Side-chain swaps in a minibinder against Immunity protein 26

The target is Immunity protein 26 of a polymorphic toxin system from Flavobacteriaceae, possibly a single domain of it: MKSPLNIEIIENNGGGHNDLLFEIPKLIGQQKFDTYYFALAIEPKHGIAEIKNAVARLIDSWNKKQAELKNGQVIYLPIDFSDQYTGCLRVEKKNDLTLSYGFSRREGWRGDPMNPVDYFESITDFNSINEKSITVNQLEFEKCLTEIIEKLKSK

The starting binder is: MSESDRKIKEMMEDFVAEKAEEVDEVLKSGDVDKMRDLKHRVEKLLSVKDLFPDIDFSDLEAKLEYLKKEIEEALQ

In silico complex, binder last:
Amino acid sequence: MKSPLNIEIIENNGGGHNDLLFEIPKLIGQQKFDTYYFALAIEPKHGIAEIKNAVARLIDSWNKKQAELKNGQVIYLPIDFSDQYTGCLRVEKKNDLTLSYGFSRREGWRGDPMNPVDYFESITDFNSINEKSITVNQLEFEKCLTEIIEKLKSK
Amino acid sequence: MSESDRKIKEMMEDFVAEKAEEVDEVLKSGDVDKMRDLKHRVEKLLSVKDLFPDIDFSDLEAKLEYLKKEIEEALQ
Repeated sequence: MKSPLNIEIIENNGGGHNDLLFEIPKLIGQQKFDTYYFALAIEPKHGIAEIKNAVARLIDSWNKKQAELKNGQVIYLPIDFSDQYTGCLRVEKKNDLTLSYGFSRREGWRGDPMNPVDYFESITDFNSINEKSITVNQLEFEKCLTEIIEKLKSK
Repeated sequence: MSESDRKIKEMMEDFVAEKAEEVDEVLKSGDVDKMRDLKHRVEKLLSVKDLFPDIDFSDLEAKLEYLKKEIEEALQ
């Protein structure tokens, strides 16, 4: 079975503006986000290894938070930061996880993308991009996030 | 068009309009450092263009090309 979520960083020599490829094959096609707001969260050194580590720390926080979910609870996992909005994954737990993707007007640069506590439970204006959702097994999702973290840290 | 689709479209149209106005202001300022920063922020907004096929990004794309040209000329 294909992974429910893919994250990859492609170096493109853009001064901290590397491509963050984000895909949930059954929900949204591959998107090319910008790592710039991760680069701003680390000191002027914008090396690809440091950016990958910053993204890995964000995904580690996702995994810890989603593991705490109880039936009926909803969290928002931010990934696409900008000066106008945050793109995030909405995760609702019933027995499995229901995932949808959308935007909030909350500006990503005001929150630390590596410590996104305020995003997880405080988003009140989430708008889904296509009203679609998918259901994934929670253990499979946890394993997927763990593999993404290890891949980002190994390079 | 669903209610959710209308809300997200209006949100993105607001973002596009805000960024286009900012480009005009920064170009008038002549501040090349601000132009370089804004270029990246416009490129970020355009990076989600494929999620919104019903929104017209062409004016903002044209303004981005103006920013690039002004930045390139200033660096010569």

Nothing here rests on measurement; every structure and every effect on binding is a prediction.

Would you expect Glu18Trp + Asp37Asn + Leu51Ile to loosen the starting binder's hold on the target? Yes, the predicted hold loosens greatly. On the binder's first helix, Trp18 lies against target Gln84 but loses the glutamate's hydrogen bond to it. On the second, Asn37 gains a hydrogen bond to target Tyr36, while Ile51 keeps target Gln31 and lets go of Phe103 and Ile129. Isoleucine branches closer to the backbone than leucine, which may keep it from that hydrophobic patch. The starting binder remains the baseline, the best design so far.

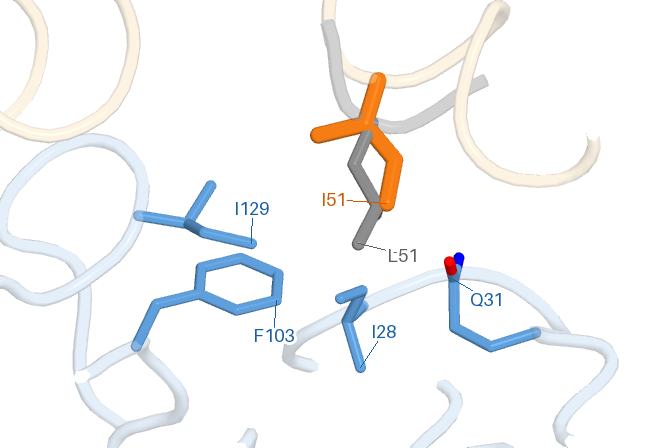
Leu51Ile beside target Ile28, Gln31, Phe103 and Ile129, with the old side chain gray, the new one orange and target residues blue. The close-ups each come from a single predicted structure, whose polar contacts are dashed; some don't hold up in repeat predictions, and the text doesn't count them.

Is Lys7Arg + Leu45Gln positive, negative or null for affinity? Strongly negative, most likely: the model cannot place this mutant reliably. In the baseline, Lys7 on the first helix rests against target Asn127, and Leu45 on the second grazes target Gln84 and Tyr85. Polar glutamine might disturb the binder's own packing, but there are no trustworthy new contacts to check. Neither swap is kept.

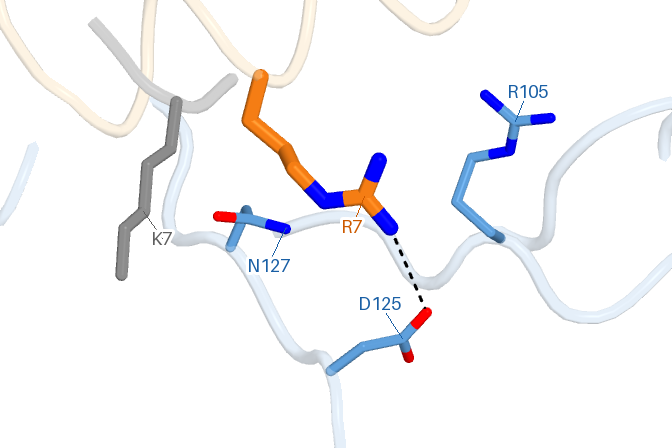
Lys7Arg with target Arg105, Asp125 and Asn127.

What happens to binding if we introduce Lys7His + Phe15Leu? Predicted binding falls sharply, and the mutant's position becomes uncertain. Histidine shortens the side chain that meets target Asn127. Leucine removes a first-helix ring that lies against target Gln84, Tyr85 and Arg105, possibly leaving a gap with nothing to fill it. The baseline stands.

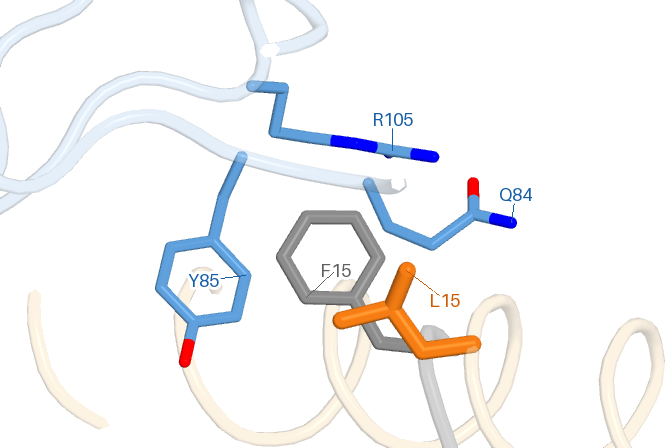
Phe15Leu with target Gln84, Tyr85 and Arg105.

Does Lys7Glu + Leu45Lys + Leu51Val weaken binding? Yes, severely in the prediction, which finds no dependable arrangement. The swaps reverse a charge beside target Asn127, put a charge in place of a leucine near target Tyr85, and shorten the side chain that reaches target Phe103 and Ile129. Any of these could contribute, and all are dropped.

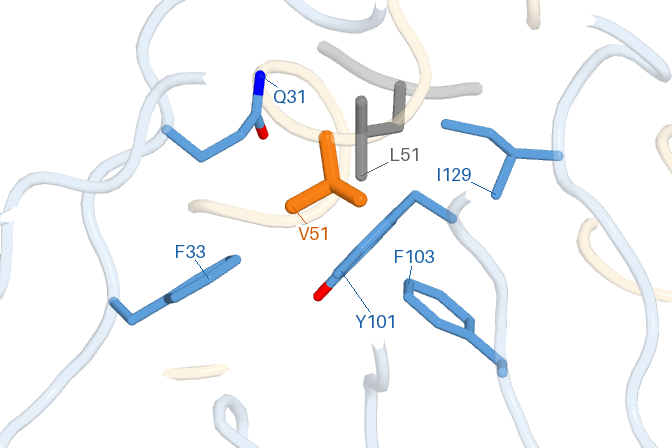
Leu51Val, with the mutant overlaid on the baseline's pose, near target Gln31, Phe33, Tyr101, Phe103 and Ile129.

Would you expect Asp5Glu + Lys19Arg + Asp37Glu to loosen the hold? Yes, it is predicted to loosen greatly, leaving the binder's placement in doubt. Binder Asp5 and Asp37 make only glancing contacts, whereas Lys19 forms a salt bridge with target Asp83 and leans on Gln84. Every charge is preserved, so side-chain length or shape may matter, though the contacts do not show how. The baseline is retained.

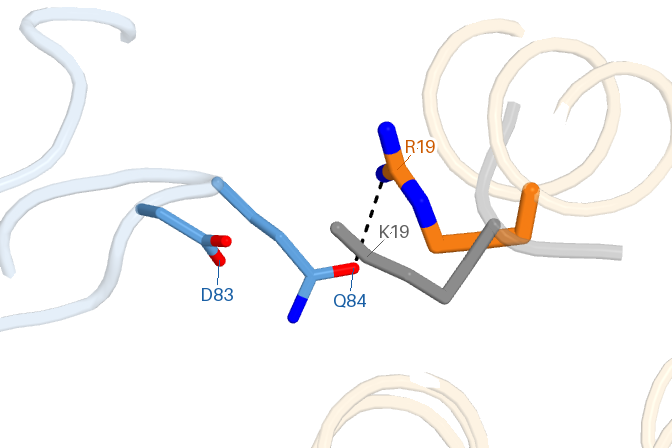
Lys19Arg with target Asp83 and Gln84.

How would you rate Asp5Asn + Ile8His + Phe52Leu for affinity? Very negative, most likely, with no credible docking. Binder Asp5 only skims target Ile129 and Asn130, but Ile8 sits against the target's Asn127–Ile129 loop, and Phe52, just past the binder's second helix, meets target Phe103. A polar ring at 8 and a smaller side chain at 52 plausibly erode the hydrophobic contact. The mutant is set aside.

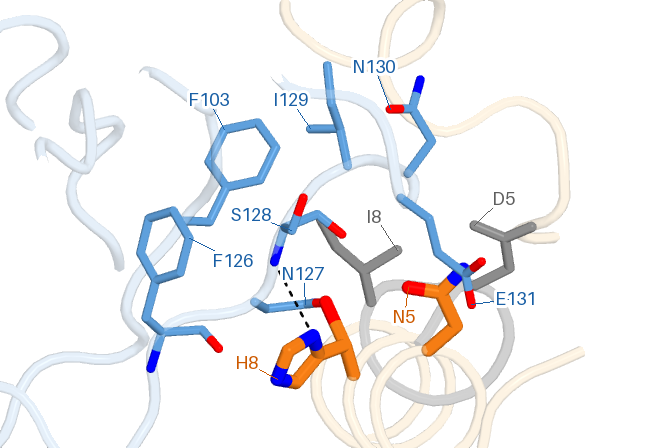
Ile8His and Asp5Asn near target Phe103 and the stretch from Phe126 to Glu131.

Suppose we introduce Ser2Asn + Lys7Arg + Leu45Ile: what happens to binding? Computed binding drops steeply. Near the binder's N-terminus, Asn2 loses a faint contact with target Glu131, and Arg7 only brushes target Asn127. Ile45 stays marginal. Binder Ser4 also loses its hydrogen bond to the backbone of target Ser128, and binder Ile8 leaves target Ile129. The start of the first helix seems less well seated, despite new contacts from binder Val48 and Phe52. The baseline stays.

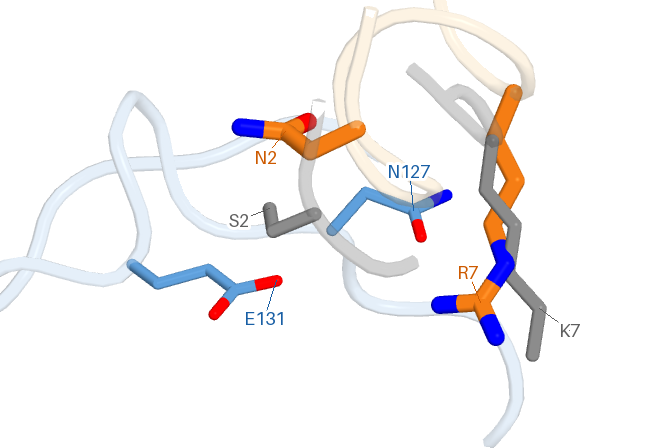
Lys7Arg and Ser2Asn with target Asn127 and Glu131.

Does Phe15Ile + Asp37Asn + Leu45Ile weaken binding? Yes, the model says it does. Yet Ile15 keeps the phenylalanine's partners, including the backbone hydrogen bond to target Gln84, and Asn37 and Ile45 remain peripheral. The salt bridge to target Arg105 passes from binder Asp14 to Glu18, and binder Asp5 approaches the like-charged target Glu131. These shifts offer no clear explanation. None of the swaps is kept.

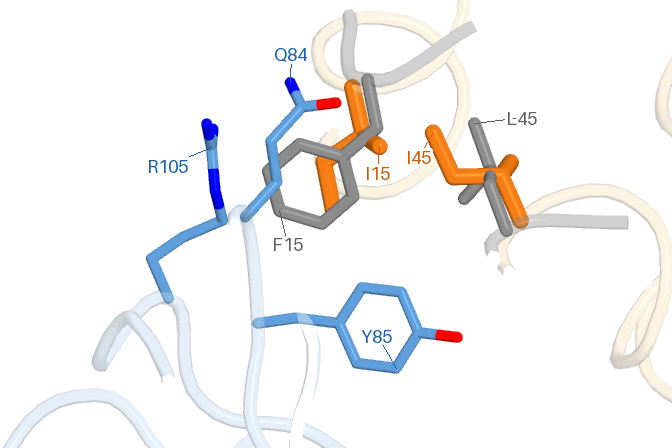
Phe15Ile and Leu45Ile with target Gln84, Tyr85 and Arg105.

Should Met11Ile + Glu18Arg loosen the binder's hold? Yes, the modelled hold is looser. On the first helix, Ile11 keeps target Phe103 but trades Arg105 for Asn127, perhaps for lack of methionine's flexible reach. Arg18 loses the hydrogen bond to target Gln84. Binder Leu51 also leaves target Phe103, and binder Ser4 loses its bond to target Ser128. The baseline stands.

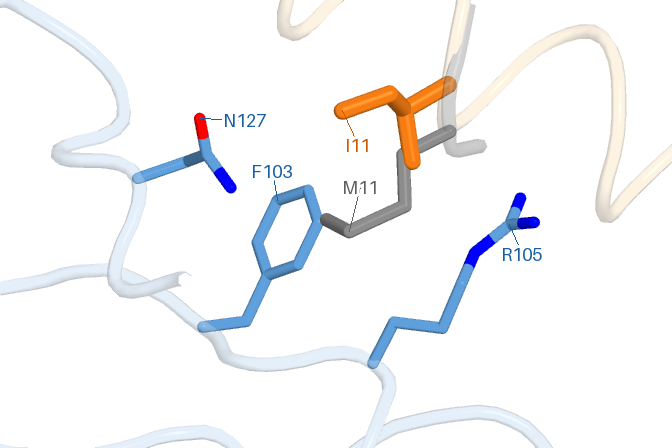
Met11Ile with target Phe103, Arg105 and Asn127.

Is Ile8Val + Phe15Leu positive, negative or null for affinity? Heavily negative, most likely. Val8 retains target Asn127 but loses Ser128 and Ile129, while Leu15 retains target Gln84 and Arg105 but loses Tyr85. The polar links from binder Asp14 and Glu18 vanish too. Shrinking both side chains without adding bulk nearby probably leaves the first helix fitting loosely. Both swaps are discarded.

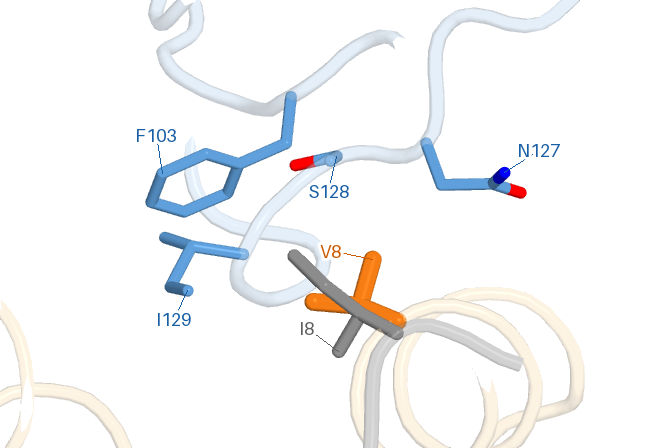
Ile8Val with target Phe103, Asn127, Ser128 and Ile129.

What happens to binding with Asp5Thr + Met11Glu? It is predicted to decrease greatly. Glu11 adds a salt bridge to target Arg105, but it also lays a charge against target Phe103, where shedding water is probably costly. Thr5 has no lasting contact, binder Ile8 loses target Asn127 and Ile129, and binder Ser4 loses its hydrogen bond. A new salt bridge does not guarantee a gain, and the baseline is unchanged.

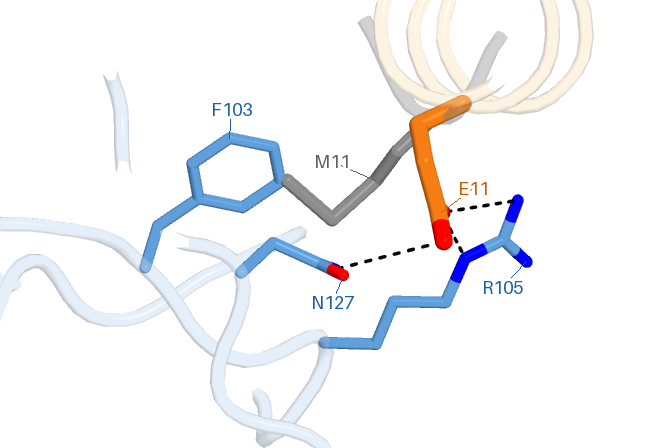
Met11Glu with target Phe103, Arg105 and Asn127.

Does Asp5His + Phe52Tyr weaken binding? Yes, according to the prediction. Tyr52 keeps target Phe103 and adds Ile129, while His5 only grazes that isoleucine. Meanwhile, binder Ser4 loses target Ser128 and Glu131, and binder Ile8 loses target Asn127. Those losses along the first helix may outweigh the added contact, so the baseline stays.

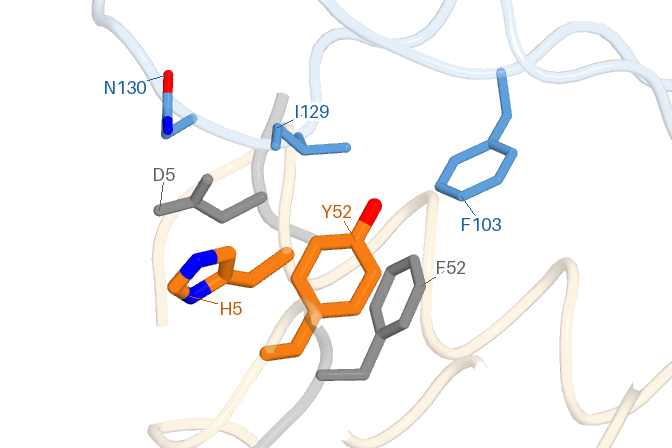
Phe52Tyr and Asp5His with target Phe103, Ile129 and Asn130.

Would you expect Asp14Gln + Asp37Asn + His40Trp to loosen the hold? Yes, the computed hold loosens. On the second helix, Asn37 gains a hydrogen bond to target His17 and firmer contact with Tyr36, and the larger Trp40 covers target Gly14 as well as His17. However, neutral Gln14 reduces the salt bridge with target Arg105 to a hydrogen bond, and binder Leu51 shifts from target Phe103 to Tyr101. The lost charge pairing may matter more than the added surface. These swaps are dropped.

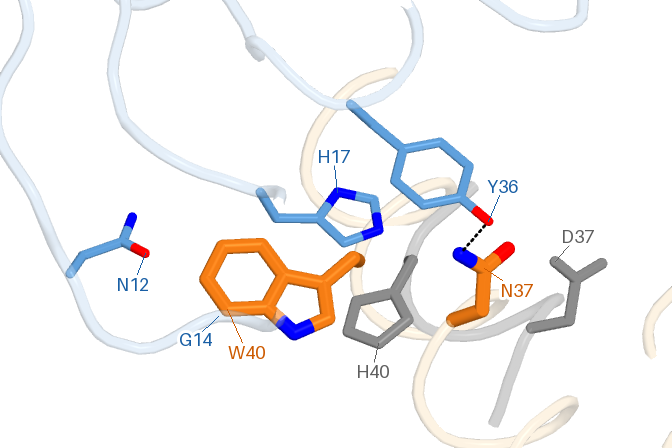
His40Trp and Asp37Asn with target Asn12, Gly14, His17 and Tyr36.

How would you rate Lys44Arg + Ser47Asp for affinity? Negative, most likely. Lys44, on the second helix, forms a salt bridge with target Asp80, touches Ser82 and hydrogen-bonds to Tyr85. Arg44 abandons these for target Asp19 and Asp34, ending up near the target's positive Lys32. Asp47 remains as marginal as the serine was. Lysine's compact tip seems to suit the original site better, and the baseline keeps both residues.

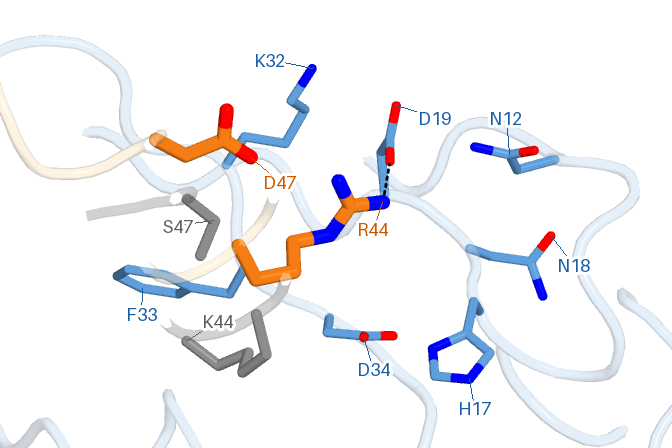
Lys44Arg and Ser47Asp near target Asn12, His17, Asn18, Asp19, Lys32, Phe33 and Asp34.

If we introduce Lys19Phe + Ala74Val, what happens to binding? Predicted binding falls a long way, and no placement is convincing. Phenylalanine cannot reproduce the lysine's salt bridge with target Asp83. Ala74, on the binder's third helix, has no regular contact with the target, so the lost bridge is the likelier cause, though an effect on the fold is possible. The baseline stands.

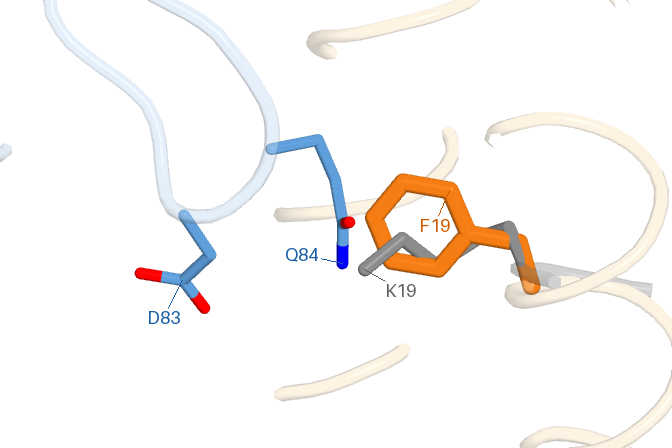
Lys19Phe with target Asp83 and Gln84.

Does Asp5Asn + Ile8Leu + Asp14Glu weaken binding? No, it is predicted to strengthen it. Leu8 keeps target Asn127 and Ile129 and exchanges Ser128 for Phe103, a more suitable partner for a hydrophobic side chain. Asn5 settles against target Glu131 without aspartate's repelling charge, and Glu14 preserves the salt bridge to target Arg105. Asn5 also appeared in a much poorer mutant, so it is no guarantee of improvement. The credit belongs to the combination, which becomes the baseline.

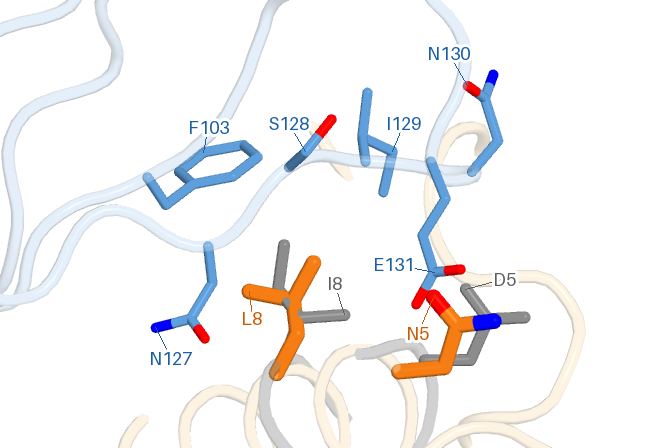
Ile8Leu and Asp5Asn with target Phe103 and the loop from Asn127 to Glu131.

Would you expect Glu14Leu + Ser47Gln + Leu51Glu to loosen this baseline's hold? Yes, the predicted hold loosens drastically, and the complex cannot be modelled with confidence. Leu14 cannot form a salt bridge with target Arg105, and Glu51 puts a charge where leucine met target Phe103 and Ile129. Both look like mismatches, while Gln47 alters only a light contact with target Gln31 and Lys32. None is carried forward.

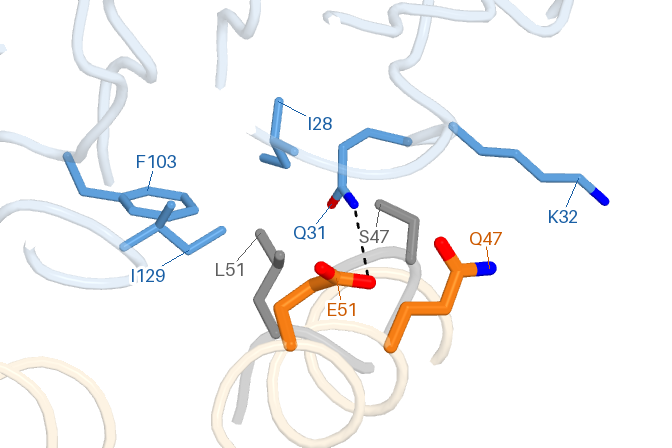
Leu51Glu and Ser47Gln with target Ile28, Gln31, Lys32, Phe103 and Ile129.

Is Met12Phe + Phe15Asn positive, negative or null for affinity? Positive, most likely. Met12 had no persistent contact, but Phe12 lies against target Tyr85 and Phe103. Asn15 gives up Tyr85 while keeping its contact and backbone hydrogen bond with target Gln84. The ring in effect moves one helical turn, which may explain why a smaller residue at 15 is tolerated here. Binder Asn5 gains hydrogen bonds to target Asn130, although binder Met11 leaves target Phe103 and binder Glu18 loses its bond to Gln84. Both swaps join the baseline.

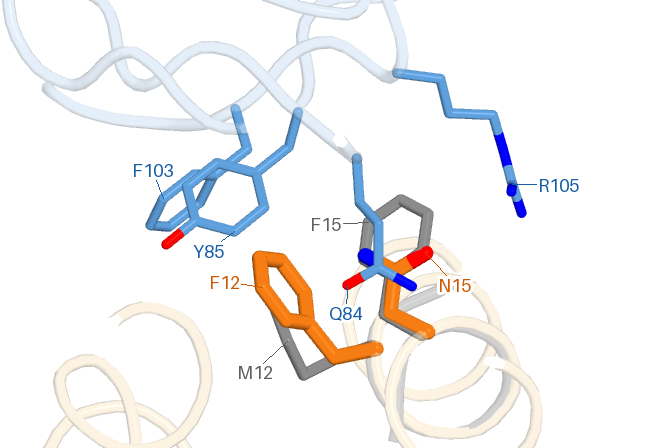
Phe15Asn and Met12Phe with target Gln84, Tyr85, Phe103 and Arg105.

The best design overall carries Asp5Asn + Ile8Leu + Met12Phe + Asp14Glu + Phe15Asn. It is predicted to bind far better than the starting binder, with a confidently modelled interface, and its sequence is: MSESNRKLKEMFEENVAEKAEEVDEVLKSGDVDKMRDLKHRVEKLLSVKDLFPDIDFSDLEAKLEYLKKEIEEALQ

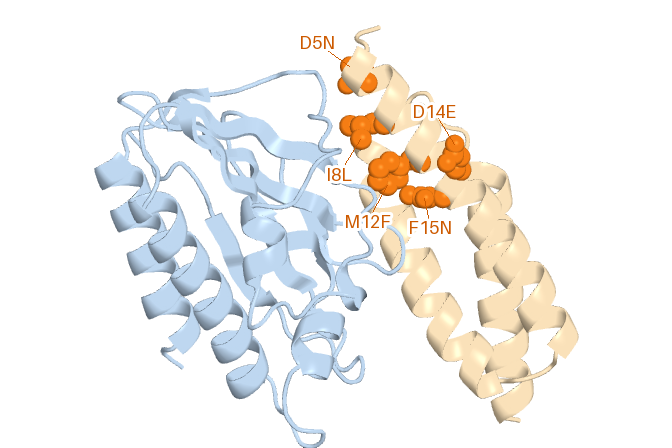
The whole final complex, with the target pale blue, the binder pale orange and the side chains that differ from the start as orange spheres.

What does this target want? The predictions favor hydrophobic cover over its Phe103, Ile129 and Tyr85, supplied by binder Leu8, Met11, Phe12, Leu51 and Phe52. With a ring at 12, binder position 15 can be small and polar, its backbone still bonded to target Gln84. Around this patch they favor matched charges: an acid at binder 14 for target Arg105, Lys19 and Arg41 for target Asp83, and Lys44 for target Asp80. At the start of the first helix, they favor small polar Ser4 and Asn5 bonding to target Ser128 and Asn130, with binder Lys7 against target Asn127.

They disfavor charge at binder 11 or 51, shorter or beta-branched replacements for the leucine at 51, valine or histidine at 8, a neutral residue at 14, and replacing the lysines at 7, 19 or 44, even with arginine. Every mutant combined several swaps, so these preferences for individual positions remain inferences.